# Residue replacements in a minibinder against an Acidiferrobacter oxidative damage protection protein

Target, the oxidative damage protection protein of Acidiferrobacter: MVQCRVLKRSAPGLERPPYPGELGQRIYDEVSQEAWRQWLDQLSVLMNDHHLNTADPDSQNDIEAMMRAFLFEGRPPVVKAAGGKK

Starting minibinder, 94 residues: SGKFRQLVEDYAKGKVNSLYLIMVFGAMGPKEQAEMLSELSEKELEIFFEIFLNRFGVNEEAIDFMNDIFEKAKDEEKRERLKKAFERVKKRLQ

Structure prediction before any mutation:
């Protein structure tokens, strides 16, 4: 059980960090199984709908930023905010 | 399932970002991770290990992460296949 930042309640956590390093540990500590699945589902939709720069090596930073916004800040991914860019 | 294998193939075709592939992999538990890796061809397996090590580095933490997964392989043959492929990629990147 973790205090899930996405669901804003206690929920079953991941069995282990989803990958090594600080970010993996933070996800393990703060994000539930359900929330991690929700993030992946949302990212899958965005990548399918956009097809654009997701294969681009530079897009790794953008994807990680979208993940952090969704998981830890309660916001939609940055690519979705493209319609809100000025 | 075969969904992960398809993602590795899509990455090889330039259709899928490597970080997305890593994140999908990370959503699985260690037993499922071992099963999914065991279903990859030798080429696909080395592609994934190279992606992983390029992202996280060839270091003790990253290596231990993968070895814990290999210990969940269904049998000795599958475990040794995974370990051997991982060693080849590790040496290539060192």
């Amino acid at each position: 059980m973790v205090q899930c930042r996405v669901l804003k309640r206690s929920a079953p956590g991941l069995e282990r960090p989803p990958y090594p390093g600080e970010l993996g540990q933070r996800i393990y500590d703060e994000v539930s199984q359900e929330a991690w699945r929700q993030w992946l589902d949302q990212l899958s939709v965005l990548m399918n709908d956009h097809h654009l720069n997701t294969a681009d090596p530079d897009s790794q930073n953008d994807i990680e930023a979208m993940m952090r916004a969704f998981l830890f800040e309660g916001r939609p991914p940055v690519v979705k905010a493209a319609g809100g860019k000025k | 399932s075969g969904k992960f294998r398809q993602l590795v193939e899509d990455y090889a075709k330039g259709k899928v970002n490597s970080l997305y592939l890593i994140m999908v992999f990370g959503a699985m538990g260690p037993k499922e991770q071992a099963e999914m890796l065991s279903e990859l061809s030798e080429k696909e397996l080395e592609i994934f290990f190279e992606i992983f090590l390029n992202r996280f580095g060839v270091n003790e933490e990253a290596i231990d992460f993968m070895n814990d997964i290999f210990e969940k392989a269904k049998d000795e043959e599958k475990r040794e296949r995974l370990k051997k492929a991982f060693e080849r990629v590790k040496k290539r990147l060192q």

The target site combines a helical face (Trp36, Trp39, Leu40, Leu43, Met47, Ile63 and Met67, with polar Gln60 and Glu64), a proline-rich loop from Leu14 to Gly21, and another loop around Thr54. Binder helix 2 lies against the helical face, while helices 3 to 5 meet the proline-rich loop.

All structures and outcomes here are computed predictions, not experimental measurements. Each round alters the baseline, meaning the best binder so far.

Round 1. Binder loop residue Asn17, which hydrogen-bonds to the backbone of target Thr54 and contacts Ile63, changes to Ala. The predicted affinity roughly equals that of the baseline, which stays. Alanine rests against Thr54 without the hydrogen bond, suggesting that this bond contributes little.

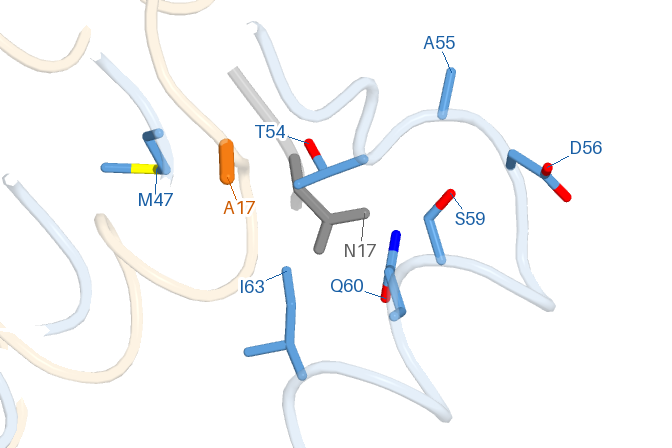
Binder Asn17 to Ala, with the old side chain gray, the new one orange, and target residues including Thr54 and Ile63 blue. Dashes in these pictures mark polar contacts in a single prediction; the description keeps to bonds found in a majority of the models.

Round 2. Ile69 to Leu alters a helix 5 residue that grazes target Arg16. The variant is predicted to bind about equally and is not kept. Leucine stays just as peripheral, which probably explains the tolerance, although binder Ala27 gains contact with target Leu40.

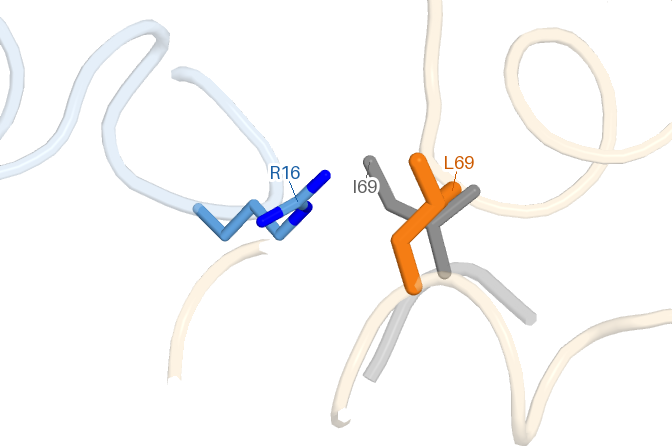
Binder Ile69 to Leu, beside target Arg16.

Round 3. Asn17 to His returns to the loop position beside target Thr54 and Ile63. Computed against the baseline, the outcome is positive for binding, and His17 is carried forward. Histidine lies against target Thr54, Gln60 and Ile63 and hydrogen-bonds to Ser59, while binder Ser18 loses its bond to target Gln60. The ring plausibly covers this partly polar edge better than asparagine or alanine.

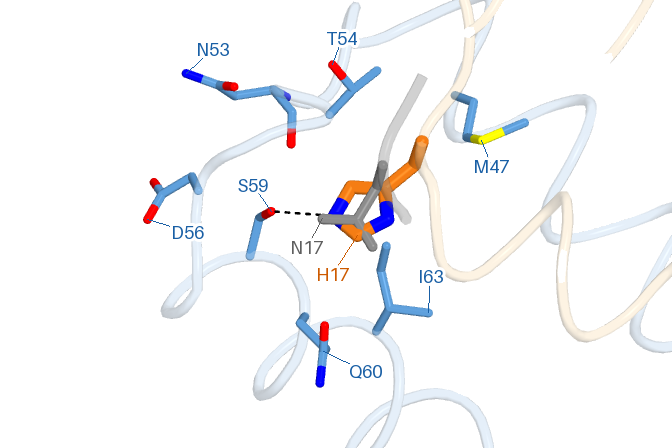
Binder Asn17 to His, among target Thr54, Ser59, Gln60 and Ile63.

Round 4. Arg55 to Tyr replaces the helix 4 residue that forms a salt bridge with target Glu64. The replacement is predicted to leave a poorer binder and is dropped. Tyrosine contacts target Gln60 and hydrogen-bonds to Glu64, while binder His17 loses its bond to target Ser59. A neutral hydroxyl seems an inadequate substitute for the charge pair.

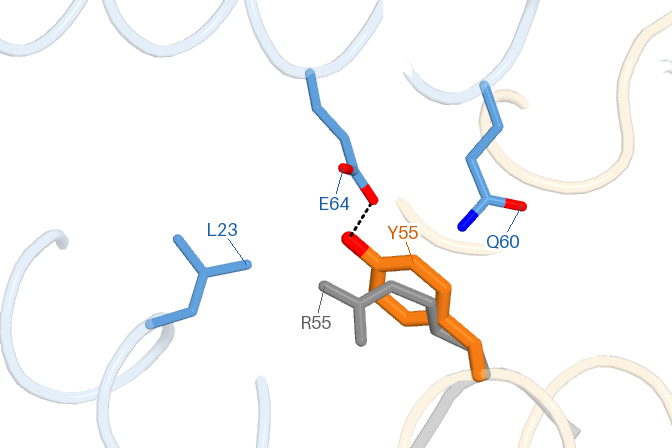
Binder Arg55 to Tyr, near target Gln60 and Glu64.

Round 5. Tyr11 to Asn (helix 1), Gly14 to Tyr (loop) and Tyr20 to Leu (helix 2) come together. Binder Tyr11 and, marginally, Gly14 touch target Thr54; binder Tyr20 covers target Leu43, Ser44 and Met47. Predicted affinity trails the baseline by a wide margin. Neither Asn11 nor Tyr14 holds a contact, Leu20 misses target Ser44, and binder His17 loses much of its footing, although Ser18 regains its bond. Thinner packing around target Thr54 may contribute.

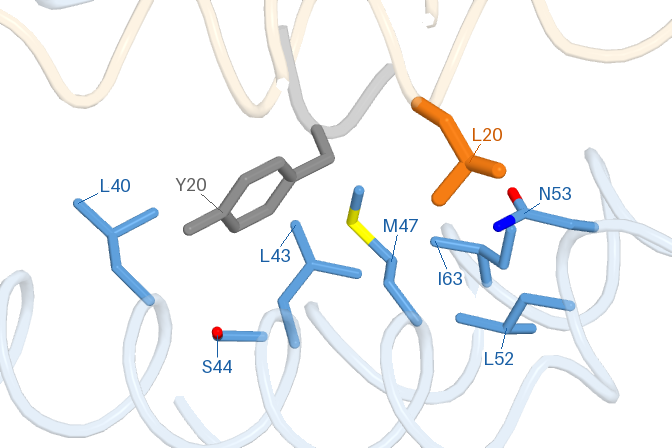
Binder Tyr20 to Leu, facing target Leu43, Ser44 and Met47.

Round 6. Tyr20 to Asp accompanies Phe56 to Leu (helix 4) and Glu61 to Leu (helix 5). The old residues respectively meet target Leu43, Ser44 and Met47, rest on target Tyr19 and Pro20, and skim target Pro20 and Gly21. The variant is expected to bind far worse. No reliable bound arrangement emerges, so contacts cannot explain the loss, though a carboxylate facing leucine and methionine is a plausible liability.

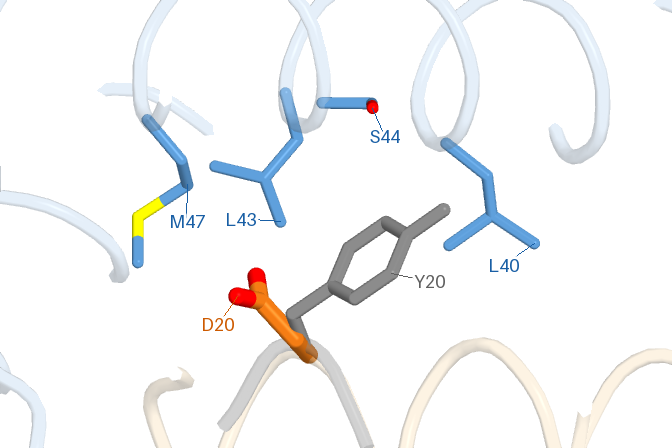
Binder Tyr20 to Asp, with target Leu40, Leu43, Ser44 and Met47.

Round 7. Phe65 to Tyr adds a hydroxyl to the helix 5 ring lying on target Pro18, Tyr19 and Pro20. The computed outcome is essentially flat for binding, so Phe65 stays. Tyrosine contacts target Arg16, Tyr19 and Pro20 and hydrogen-bonds to the backbone of Pro17 and Pro18. These bonds may only repay the cost of removing the hydroxyl from water.

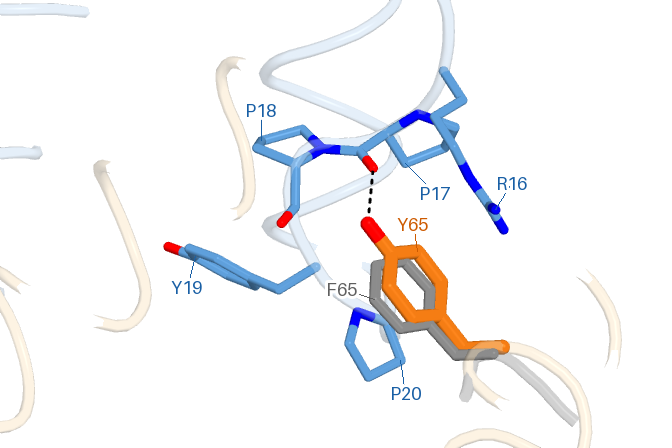
Binder Phe65 to Tyr, along the target loop from Arg16 to Pro20.

Round 8. Met23 to Val and Ala27 to Trp, both in helix 2, join Phe56 to Leu. Met23 contacts target Trp36, Trp39 and Met67, its backbone bonding to Trp36; Ala27 brushes target Trp36 and Leu40; Phe56 covers target Tyr19 and Pro20. Against the baseline, the set is predicted to leave a much poorer binder. It has no dependable placement on the target, so the cause is unresolved, though short, branched valine may fit the tryptophans poorly.

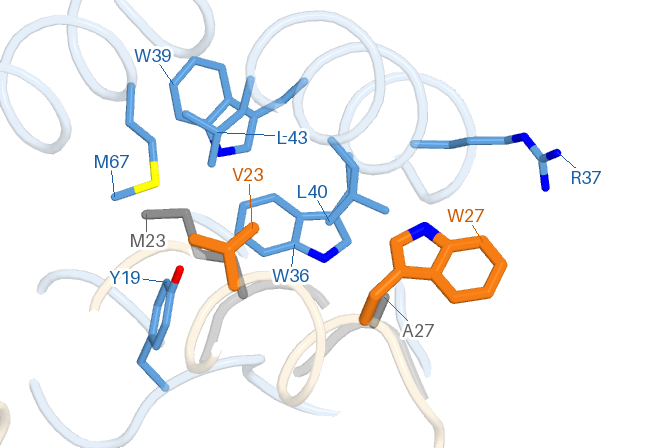
Binder Met23 to Val and Ala27 to Trp, near target Trp36, Trp39 and Leu40.

Round 9. Gly26 to Tyr alters a helix 2 position in faint contact with target Pro18 and Trp36. The modelled affinity falls far below that of the baseline. The binder can no longer be placed with confidence, perhaps because the helix approaches the target too closely here to admit a ring.

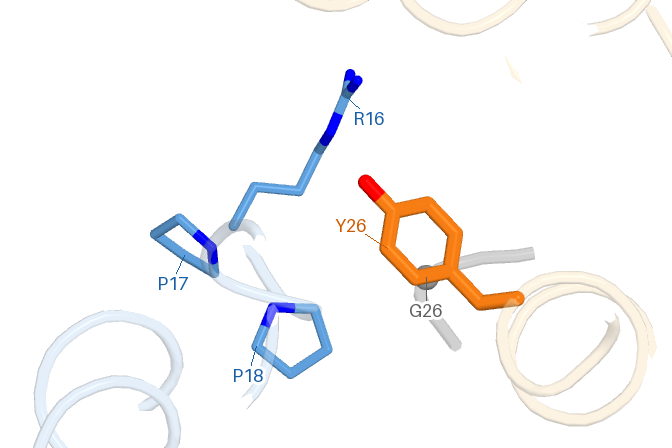
Binder Gly26 to Tyr, beside target Arg16, Pro17 and Pro18.

Round 10. Met23 to Glu, Ala27 to Leu and Asp68 to Leu (helix 5) are combined. Met23 sits against target Trp36, Trp39 and Met67, Ala27 grazes target Trp36 and Leu40, and Asp68 just reaches target Arg16. The variant is predicted to bind worse. Glu23 keeps Trp36 and hydrogen-bonds to Trp39 but loses Met67; Leu27 settles on Trp36 and Leu40; binder Leu19 leaves target Gln60 and Glu64. Burying a charge probably outweighs the added packing.

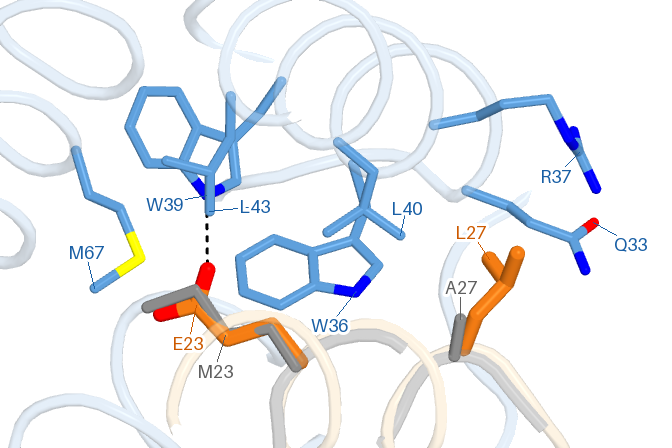
Binder Met23 to Glu and Ala27 to Leu, with target Trp36, Trp39, Leu40 and Met67.

Round 11. Ala12 to Val (helix 1), Met23 to Phe and Glu50 to Ser (helix 4) enter together. Only Met23 steadily touches the target, at Trp36, Trp39 and Met67. The computed outcome is positive for binding, and all three join the baseline. Phe23 keeps those contacts and the backbone bond and adds target Tyr19, Leu40 and Leu43, although binder His17 loses its bond to target Ser59. Val12 and Ser50 remain off the interface. Fuller occupation of the hydrophobic pocket is a likely explanation, but no replacement is isolated.

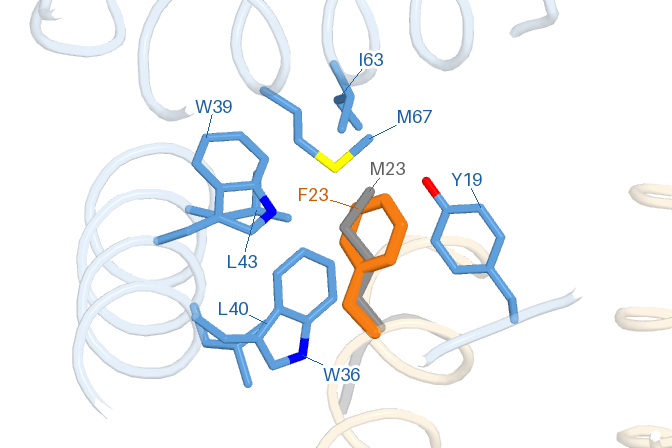
Binder Met23 to Phe, among target Tyr19, Trp36, Trp39, Leu40, Leu43 and Met67.

Round 12. Ala27 to Trp, now alone, enlarges a residue lightly touching target Trp36 and Leu40. It is predicted to leave a poorer binder than the baseline. Tryptophan contacts both, plus target Gln33, whose backbone it hydrogen-bonds. Binder Val24 gains target Leu40, but Phe23 loses it, and binder Ile22 loses target Tyr19. Bulk at the rim appears to disturb the central packing.

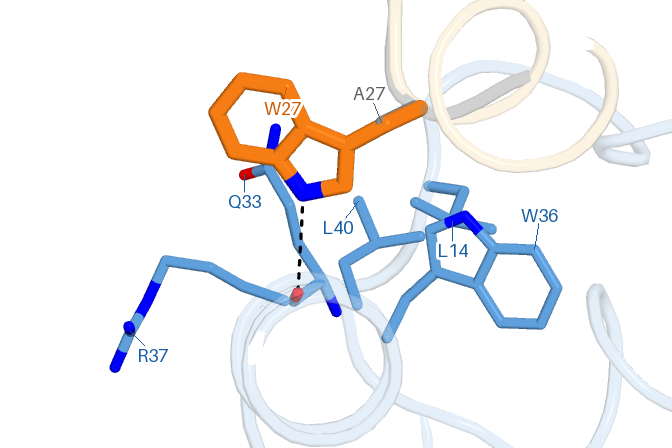
Binder Ala27 to Trp, near target Gln33, Trp36 and Leu40.

Round 13. Helix 5 receives Glu61 to Leu, Ala62 to Trp and Ile69 to Gln. Glu61 contacts target Pro20 and bonds to the Gly21 backbone, while Ala62 and Ile69 skim target Pro20 and Arg16 respectively. Predicted affinity trails far behind the baseline. Trp62 reaches Pro20, but Leu61 loses the hydrogen bond, and binder Leu19, Ile22 and Phe65 lose target Glu64, Tyr19 and Pro18 respectively. Such scattered losses suggest a shift in how the binder sits.

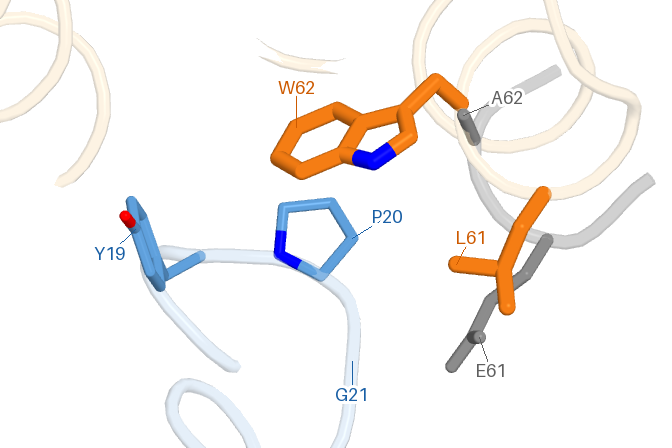
Binder Glu61 to Leu and Ala62 to Trp, beside target Tyr19, Pro20 and Gly21.

Round 14. Phe23 to Leu, Gly26 to Thr and Ile69 to Asp are combined. Phe23 fills the hydrophobic pocket, Gly26 grazes target Pro18 and Trp36, and Ile69 brushes target Arg16. The variant is expected to bind much worse. Leu23 retains only target Tyr19 and Trp36, Thr26 meets Pro18, and binder Val16, Leu19 and Ile22 shed contacts. Target Arg16 gains a salt bridge from Asp69 and a hydrogen bond from binder Gln33, which apparently cannot offset the lost packing.

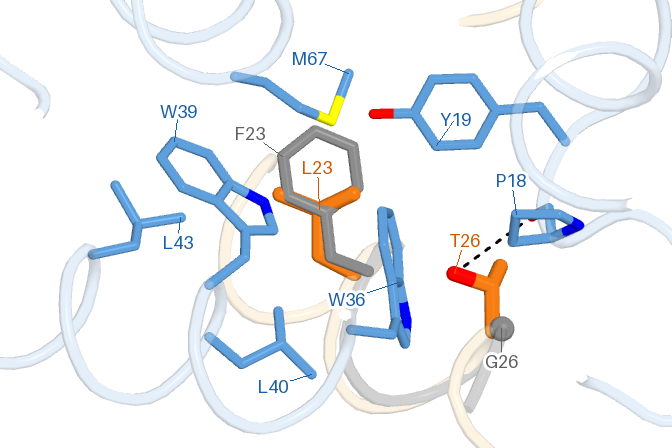
Binder Phe23 to Leu and Gly26 to Thr, with target Pro18, Tyr19, Trp36 and Trp39.

Round 15. Phe25 to Leu (helix 2), Lys31 to Arg (helix 3) and Lys84 to Arg (helix 6) affect residues without persistent target contact. Computed against the baseline, the outcome is positive for binding, and all three are retained. The new residues also stay off the target, while binder His17 recovers its bond to target Ser59. Direct contacts do not explain the gain; an effect on the binder's own fold is possible.

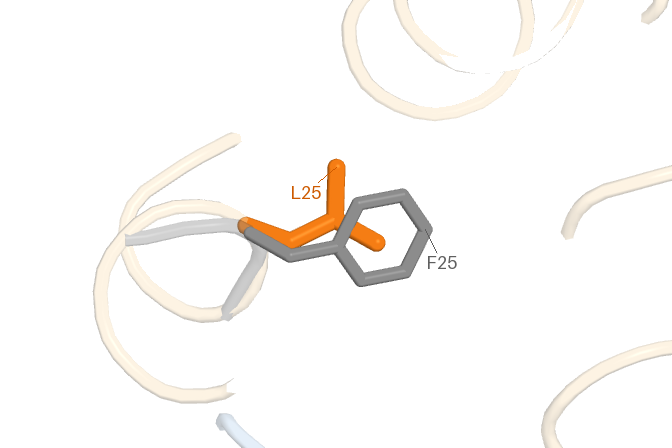
Binder Phe25 to Leu, with no target residue near enough to draw.

Round 16. Gly14 to Thr changes a loop residue whose backbone now hydrogen-bonds to target Thr54. It is predicted to leave binding about unchanged, so glycine stays. Threonine makes only glancing contact with Thr54, suggesting that the lost bond matters little.

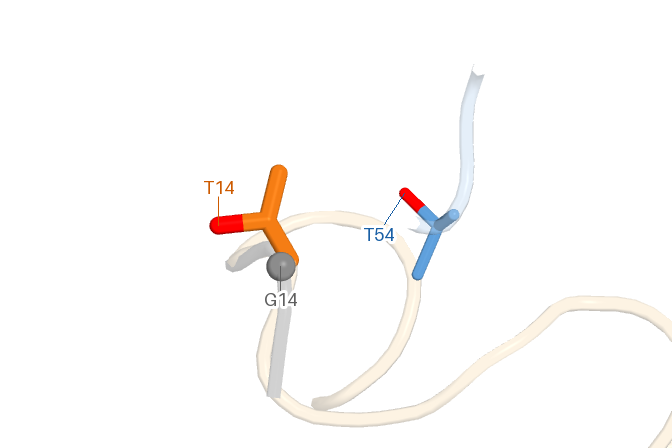
Binder Gly14 to Thr, beside target Thr54.

Round 17. Val16 to Trp (loop) accompanies Phe23 to Ala and Phe56 to Leu. Val16 touches target Met47, Phe23 occupies the pocket, and Phe56 covers target Tyr19 and Pro20. The computed affinity lies far below that of the baseline. Trp16 adds target Asn48, but Ala23 keeps only target Trp36, Leu56 keeps only Pro20, and binder His17, Tyr20 and Glu61 also lose interactions. An emptied pocket and a less covered loop probably both contribute.

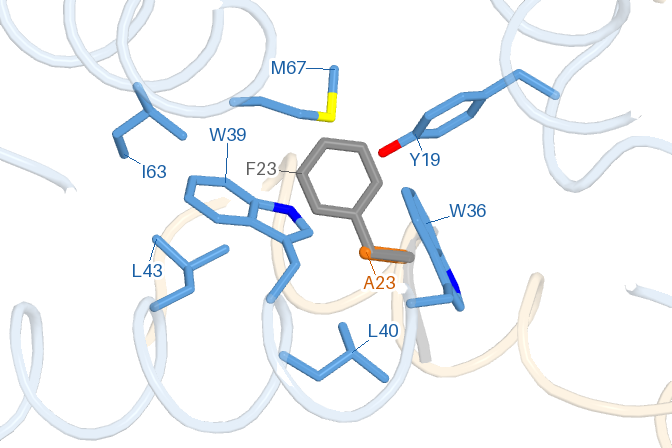
Binder Phe23 to Ala, among target Tyr19, Trp36, Trp39 and Met67.

Round 18. The binder receives Gly29 to Asn (loop), Gln33 to Tyr (helix 3) and Phe52 to Ile (helix 4). The first two positions skim target Glu15 and Arg16 respectively, and Phe52 rests on target Pro20. The variant is predicted to bind far worse. Asn29 meets Glu15 and binder Ile69 meets Arg16, but Tyr33 and Ile52 hold no contact, and binder Pro30 and Glu61 lose their packing against Glu15 and Pro20 respectively. Uncovering target Pro20 is one plausible cause.

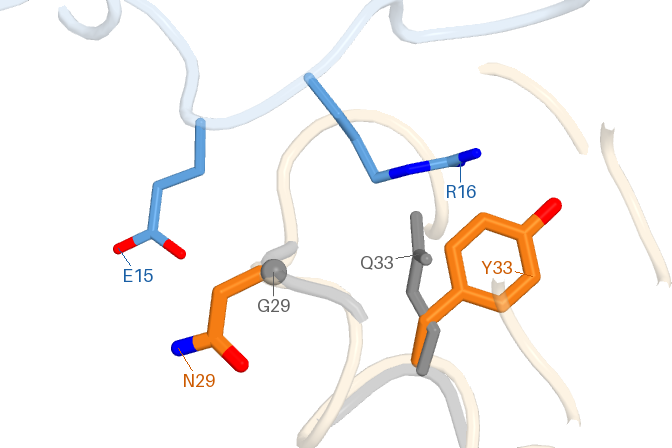
Binder Gly29 to Asn and Gln33 to Tyr, near target Glu15 and Arg16.

The best design is the round 15 baseline, which carries the replacements of rounds 3, 11 and 15 and is predicted to bind far better than the start, with a confidently modelled interface.

Final sequence: SGKFRQLVEDYVKGKVHSLYLIFVLGAMGPREQAEMLSELSEKELEIFFSIFLNRFGVNEEAIDFMNDIFEKAKDEEKRERLKRAFERVKKRLQ

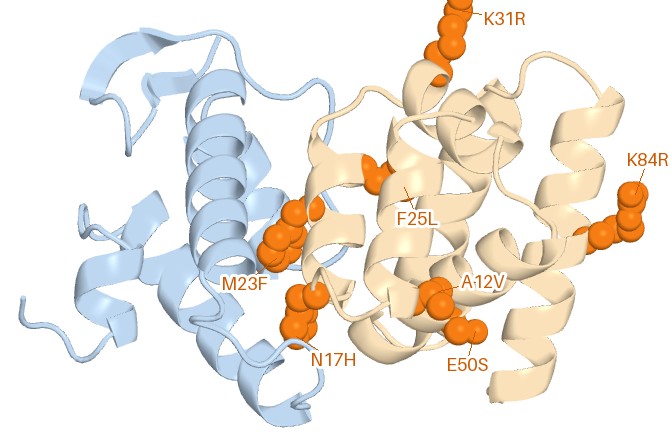
The final complex, with the target pale blue, the binder pale orange, and side chains that differ from the start as orange spheres.

On the target's helical face, the predictions favor a large hydrophobic side chain at binder position 23, where phenylalanine spans the pocket around target Trp36, Trp39 and Met67. Binder Leu19 and Tyr20 extend this packing to target Ile63, Leu43 and Met47. At the polar edge, they favor histidine at position 17, beside target Ser59 and Gln60, and positively charged Arg55 opposite target Glu64. On the proline-rich loop, they favor aromatic rings at binder positions 52, 56 and 65 around target Pro20, with binder Glu61 bonding to the backbone of target Gly21. The evidence for positions 20, 23, 52, 56 and 61 comes only from combined replacements, and Leu19 is never varied.

The predictions disfavor acidic residues against the hydrophobic face, small side chains at position 23, and bulky rings at binder Gly26 or Ala27. Added hydrogen bonds or salt bridges at the periphery do not reliably raise predicted affinity, particularly when central packing is lost with them.